The target is the probable chemoreceptor glutamine deamidase CheD from an unclassified Candidatus Arthromitus.

Target sequence: MNTNVNVGIGDVKFGTHPMILETRGLGSCVGVTMYDPTKKIGGLAHIMLPNSNPSETITDTTKLRYANYALPFMVGKLILMGCFKENIVGKLVGGASMFKRNSPTLDIGKKNIEAVRKFFHDNSLSIVSQHIEGVVGRSVFFDLDNGRVLVKIYGKNKQEFEI

Starting minibinder: NEEAIEEYVFYKSLIEEKKQDLKVIRKIYEKIKKAIKSLDKSDKERRKKLKKKAREAKEVIKAIEKNIKKLKKLKEKAEKKIKQ

Structure prediction before any mutation:
């Protein structure tokens, strides 16, 4: 029986096959999949911001919107579920910049991508495919049976494709 | 009807995200404004650079506000399709 589980904005969900994890409406946010193909166990995160803002109150329920909390949590949880870290592969979707002129401090999508890529690099985790940057919103459908990620773009330039 | 539901959720999620983006950029804009006010008037080069950054932030704020309005209309259209 196929189960579709939605990952809300700023949240992380996990599962094992058969299952589809999905998240919708990635603009400047980055959707991050992590997957162990030998175990068919994975997770999907909807990352909103690279790091917690020092002036904001951080709770257990708000931590996972930040890359610096969500990504270590994902790796740790996958290992607890039986994954081997060396088998975990990632895919990245989103991080759009909706403006032609961007200073680095104003480009939230770029900052999210940089934070996620830095984490993967610093932890020796592979990014095996990505569809990032640009100016379009994207939705993700992550199939735990095989590790495939379907990307959907809605509206006038409607598209869907696998990465 | 399933496609319309997908579109509705898609636009709703983008609106929520853009509202958070707006909050972040507004905080940056206010910090730049405070820095300009505290700057020595004789430091023309730094004042000019800060004023440029403030204009850029304000343009981004306006663009995000415009985008939210467009997304709300698209969300409403998708909602009507669901209800037919």
């Amino acid at each position: 029986m196929n189960t579709n589980v939605n990952v809300g904005i700023g949240d992380v969900k996990f599962g094992t096959h058969p299952m589809i994890l999905e998240t919708r409406g990635l603009g400047s946010c980055v959707g991050v999949t992590m997957y162990d193909p030998t175990k068919k166990i994975g997770g999907l995160a909807h990352i909103m911001l690279p790091n917690s803002n020092p002036s904001e109150t951080i709770t257990d329920t708000t931590k996972l919107r930040y890359a610096n909390y969500a990504l270590p949590f994902m790796v740790g949880k996958l290992i607890l579920m039986g994954c081997f870290k060396e088998n975990i592969v990632g895919k990245l979707v989103g991080g759009a910049s909706m403006f032609k002129r961007n200073s680095p401090t104003l480009d939230i999508g770029k900052k999210n991508i940089e934070a996620v890529r830095k984490f993967f690099h610093d932890n020796s985790l592979s990014i095996v495919s990505q569809h990032i940057e640009g100016v379009v919103g994207r939705s993700v459908f992550f199939d735990l049976d095989n590790g495939r990620v379907l990307v959907k773009i809605y509206g006038k330039n409607k598209q869907e494709f696998e990465i | 009807n399933e496609e319309a539901i997908e579109e509705y959720v898609f636009y709703k999620s983008l609106i929520e995200e853009k509202k958070q983006d707006l909050k972040v950029i507004r905080k940056i804009y206010e910090k730049i404004k405070k820095a300009i006010k505290s700057l020595d008037k004789s430091d023309k080069e730094r004042r000019k650079k800060l004023k440029k950054k403030a204009r850029e932030a304000k343009e981004v704020i306006k663009a995000i506000e415009k985008n939210i309005k467009k997304l709300k209309k698209l969300k409403e259209k998708a909602e009507k399709k669901i209800k037919q």

Every structure and change in binding described here is a computed prediction, not a measurement.

## Round 1

Problem: What does D21T/N67W, one mutation in each of the binder's helices, do to the starting design?

Solution: It is predicted to impair binding greatly. D21 hydrogen-bonds to target S28 and rests against target I108, whereas T21 only grazes them. W67 gains packing on target M98, but binder V24 and I25 lose hydrophobic contacts and binder S13 loses a hydrogen bond. Branched threonine may be a poor fit for reaching S28, though the bulky tryptophan could share the blame.

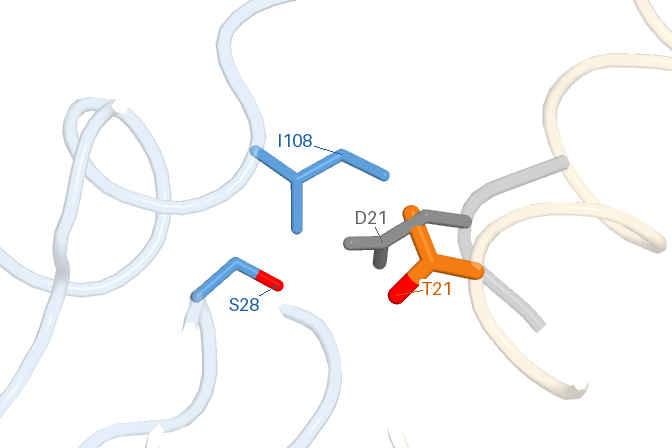
D21T beside target S28 and I108, with the old side chain gray, the new one orange and target residues blue. The close-ups each come from a single predicted structure, whose polar contacts are dashed; the text counts only contacts that most of the models share.

## Round 2

Problem: How does I28M/V60T compare with the start?

Solution: It scores below the start, which remains the working design. Position 28 still touches target L106, and position 60 still touches target F99, so the contacts do not explain the drop.

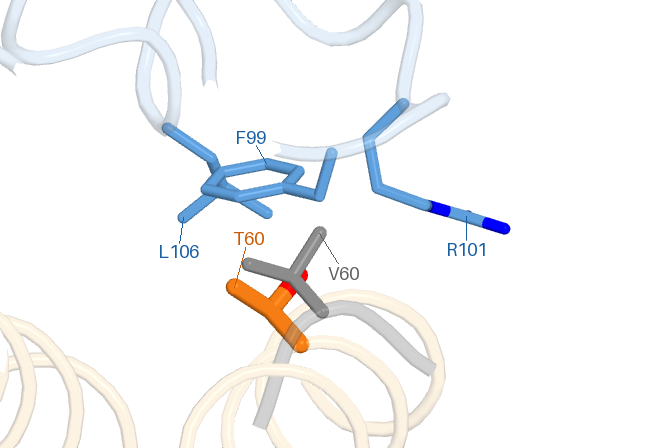
V60T with target F99, R101 and L106.

## Round 3

Problem: What follows from I5E/I25F/A63P?

Solution: By the model, this variant is far less likely to bind. Position 5 stays off the interface, and F25 meets target L106 and I108 as isoleucine does. P63 gives up alanine's contact with target F99, and binder E6 and S13 lose hydrogen bonds. Proline tends to disrupt helices, making it a plausible culprit.

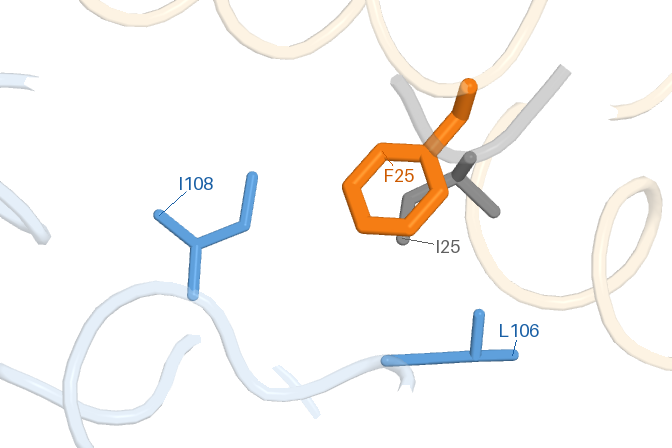
I25F with target L106 and I108.

## Round 4

Problem: How does the first helix take L14S/E17Y/K18Y?

Solution: The variant scores far below the working design, and the model cannot place it reliably. In the working design, L14 lies against target G25 and K18 against target M98, while E17 hydrogen-bonds to the backbone of the target's G27–S28–C29 loop. A carboxylate suits a loop's backbone NH groups, and tyrosine probably cannot stand in for it.

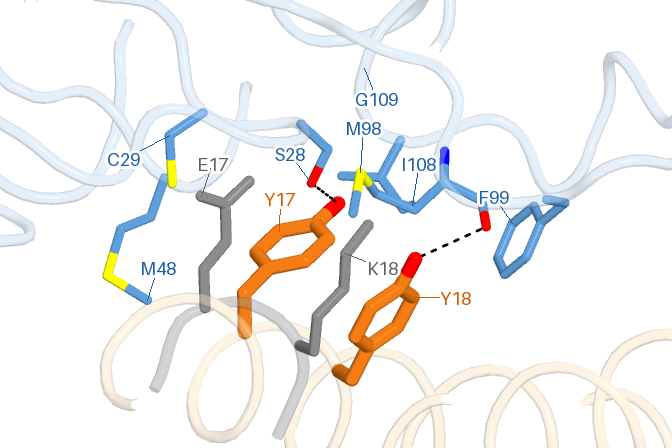
E17Y/K18Y with target S28, C29, M48, M98 and F99.

## Round 5

Problem: What is the effect of E6W/E59Q/I64D?

Solution: Predicted binding is much impaired. E6's salt bridge to target K152 and hydrogen bond to target Y154 give way to tryptophan packing on target R24, F141 and Y154. Q59 merely brushes target N102. D64 pairs with target R101, but binder positions 60, 63 and 64 all leave target F99, and binder K18 ends up near the like-charged R101. The new salt bridge seems poor compensation for the lost hydrophobic cover.

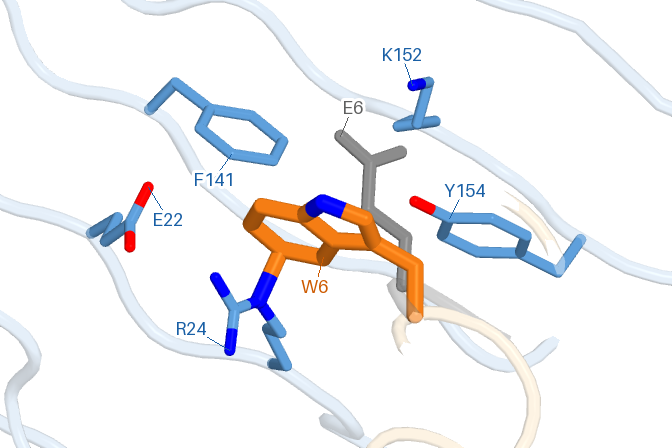
E6W with target R24, F141, K152 and Y154.

## Round 6

Problem: Where does E17Y/K27Y/V60E leave the design?

Solution: It scores far below the working design and binds in a different modelled pose. Y17 abandons the target's G27–C29 loop for G25, M98, G137 and Y154. Y27 replaces a salt bridge to target E56 with a hydrogen bond and packs around target L49 and Y66, while E60 hydrogen-bonds to the backbone of target K100 and R101. These new contacts apparently cannot replace the grip on the loop.

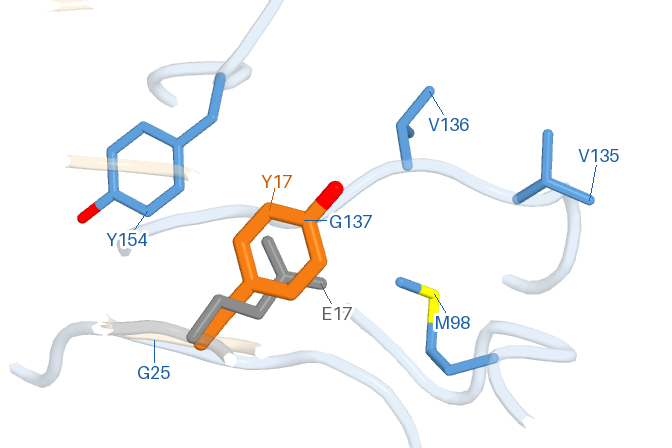
E17Y with target G25, M98, G137 and Y154, the old binder overlaid on the new pose.

## Round 7

Problem: What happens with E6R/L14E/E17Q?

Solution: The model finds binding far less likely and settles on no trustworthy arrangement. E6R puts a positive charge where glutamate pairs with target K152, L14E puts a negative one where leucine covers target G25, and E17Q neutralizes the group holding the loop. Any of these could contribute.

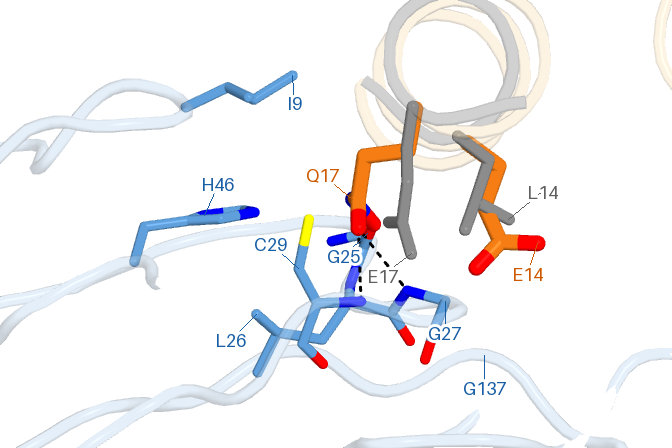
L14E/E17Q with target G25, L26, G27, C29 and G137.

## Round 8

Problem: How does F10Y/E17D, in the first helix, fare?

Solution: It is predicted to improve binding and becomes the working design. Y10 keeps phenylalanine's packing on target G25, G137, R138 and Y154 and adds a hydrogen bond to the G137 backbone. D17 retains the hydrogen bonds to the target loop with a shorter side chain. Binder S13 now also touches target G25, and binder L14 reaches target G137, suggesting a closer fit, although neither mutation can be credited alone.

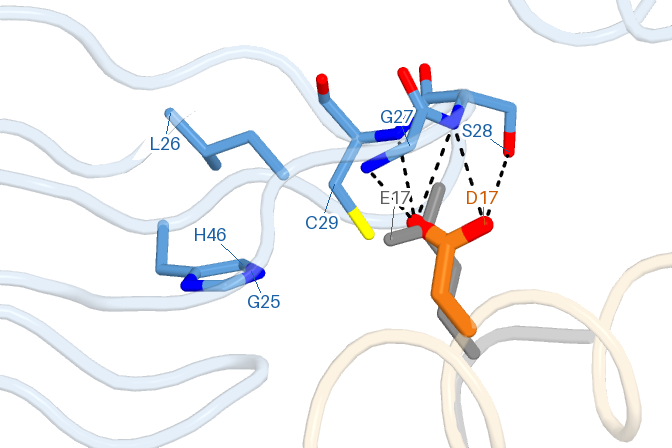
E17D with target G25, L26, G27, S28, C29 and H46.

## Round 9

Problem: What does adding K18Q/A63Q/N67V do?

Solution: The result scores above the working design, so all three mutations are carried forward. Q18 stays on target M98, now without a charge, and Q63 stays on target F99. Where N67 hardly reaches M98, V67 packs against both M98 and F99. Binder L14 gains target L26 and M98, while binder V60 leaves F99. Better nonpolar cover of the methionine and phenylalanine is a likely reason for the gain.

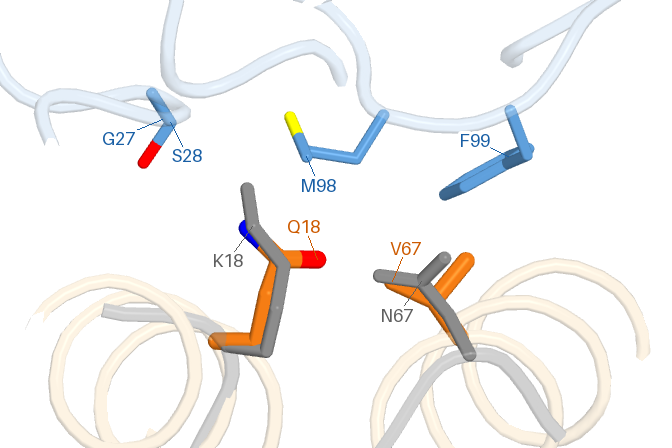
K18Q/N67V with target G27, S28, M98 and F99.

## Round 10

Problem: How does E2K/E16I/D21N compare?

Solution: It scores about level with the working design, which is kept. Position 2 makes no lasting contact, and I16 touches target I9 as glutamate does. N21 preserves the hydrogen bond to target S28 and the packing on target I108, suggesting that this site needs the hydrogen bond more than the charge.

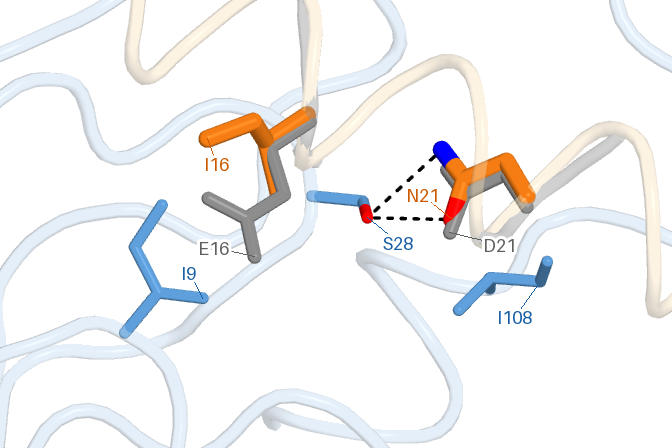
E16I/D21N with target I9, S28 and I108.

## Round 11

Problem: What comes of E2K/E6D?

Solution: Predicted binding is essentially unchanged, and the mutations are not adopted. K2 again stays clear of the target. The shorter D6 loses target K152 and Y154 but forms a salt bridge with target R24, so either basic neighbor seems an acceptable partner.

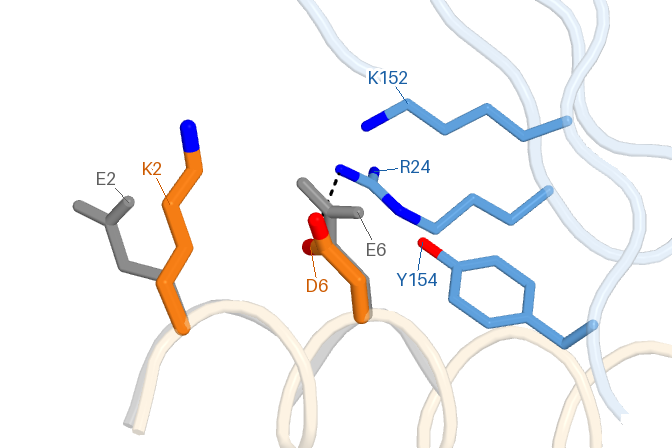
E6D with target R24, K152 and Y154.

## Round 12

Problem: What does the model make of S13N/E65K?

Solution: The variant is about as likely to bind as the working design, which stays. N13 keeps serine's hydrogen bond to the backbone of target R24 but loses the packing on target G25. Binder Q20 picks up target L49, and position 65 remains outside the interface.

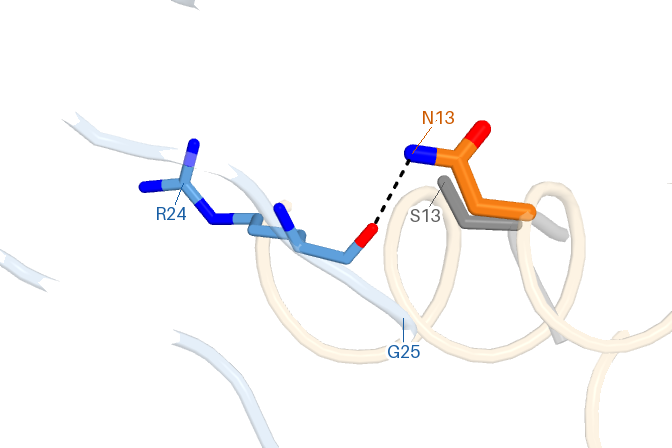
S13N with target R24 and G25.

## Round 13

Problem: What effect does E3I/E7Y have near the binder's N-terminus?

Solution: It makes little difference to predicted binding and is set aside. I3 forfeits the salt bridge with target K158, Y7 rests on target Y154 as E7 does, and binder S13 gains a hydrogen bond to the backbone of target G25. The salt bridge looks dispensable, unless the other changes offset its loss.

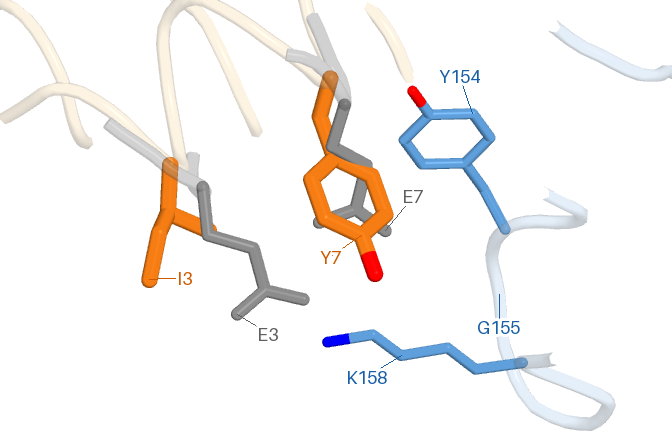
E3I/E7Y with target Y154, G155 and K158.

## Round 14

Problem: How does Y11L/D17L/V67A perform?

Solution: It scores far below the working design, with no dependable placement on the target. Y11 only skims target Y154 and G155, and alanine offers less surface than V67 for target M98 and F99. The likeliest cause is D17L, since leucine's side chain cannot hydrogen-bond to the target loop.

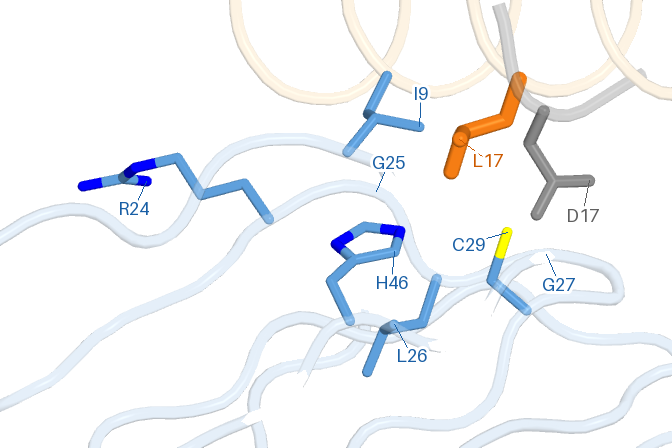
D17L with target G25, L26, G27, C29 and H46.

## Round 15

Problem: How does the second helix take I64P/V67F?

Solution: The pair is predicted to impair binding severely. P64 still touches target F99, and F67 still touches target M98 and F99. Binder V60 gains target R101, but binder L14 loses target L26, M98 and G137. A proline kink or the larger ring may be prying the binder away.

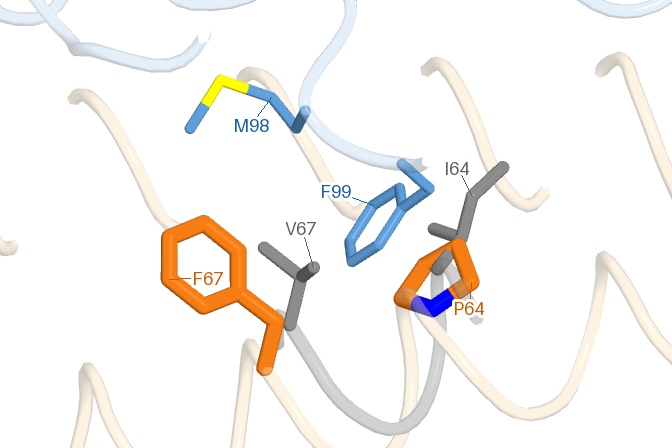
I64P/V67F with target M98 and F99.

## The resulting design

The best design comes from round 9 and carries F10Y/E17D/K18Q/A63Q/N67V. It scores far above the start, with a confidently predicted interface.

Final sequence: NEEAIEEYVYYKSLIEDQKQDLKVIRKIYEKIKKAIKSLDKSDKERRKKLKKKAREAKEVIKQIEKVIKKLKKLKEKAEKKIKQ

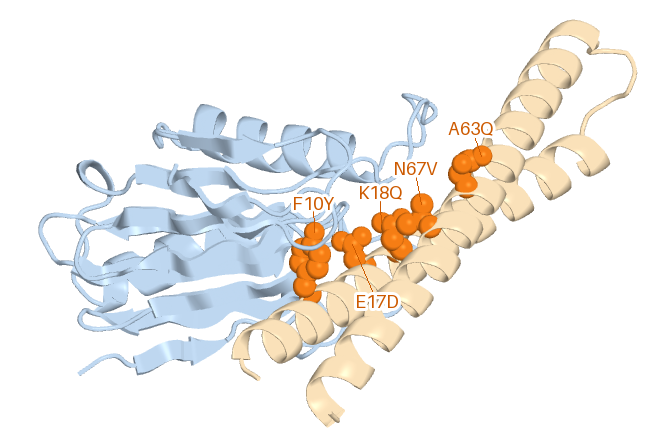
The final complex, with the target pale blue, the binder pale orange and side chains that differ from the start as orange spheres.

## What this target wants

The predictions favor a carboxylate at binder position 17, facing the target's G27–C29 loop. Every variant without one scores far lower, though each carries other mutations too. Around it, they favor tyrosine at 10 to hydrogen-bond to target G137, leucine at 14 over target G25 and L26, and aspartate or asparagine at 21 for target S28.

The best design also covers the target's hydrophobic side chains: binder V24, I25, I28 and V60 meet the L49, L106 and I108 patch, while binder Q18, Q63, I64 and V67 surround M98 and F99. An acid of either length suits binder position 6, and positions 2, 3, 7, 13, 16 and 65 tolerate the changes tried.

The predictions disfavor variants with proline in the second helix, a large aromatic at 67, a polar residue at 14 or a charge at 64. New contacts tend not to help when they come at the cost of the loop hydrogen bonds or the hydrophobic packing.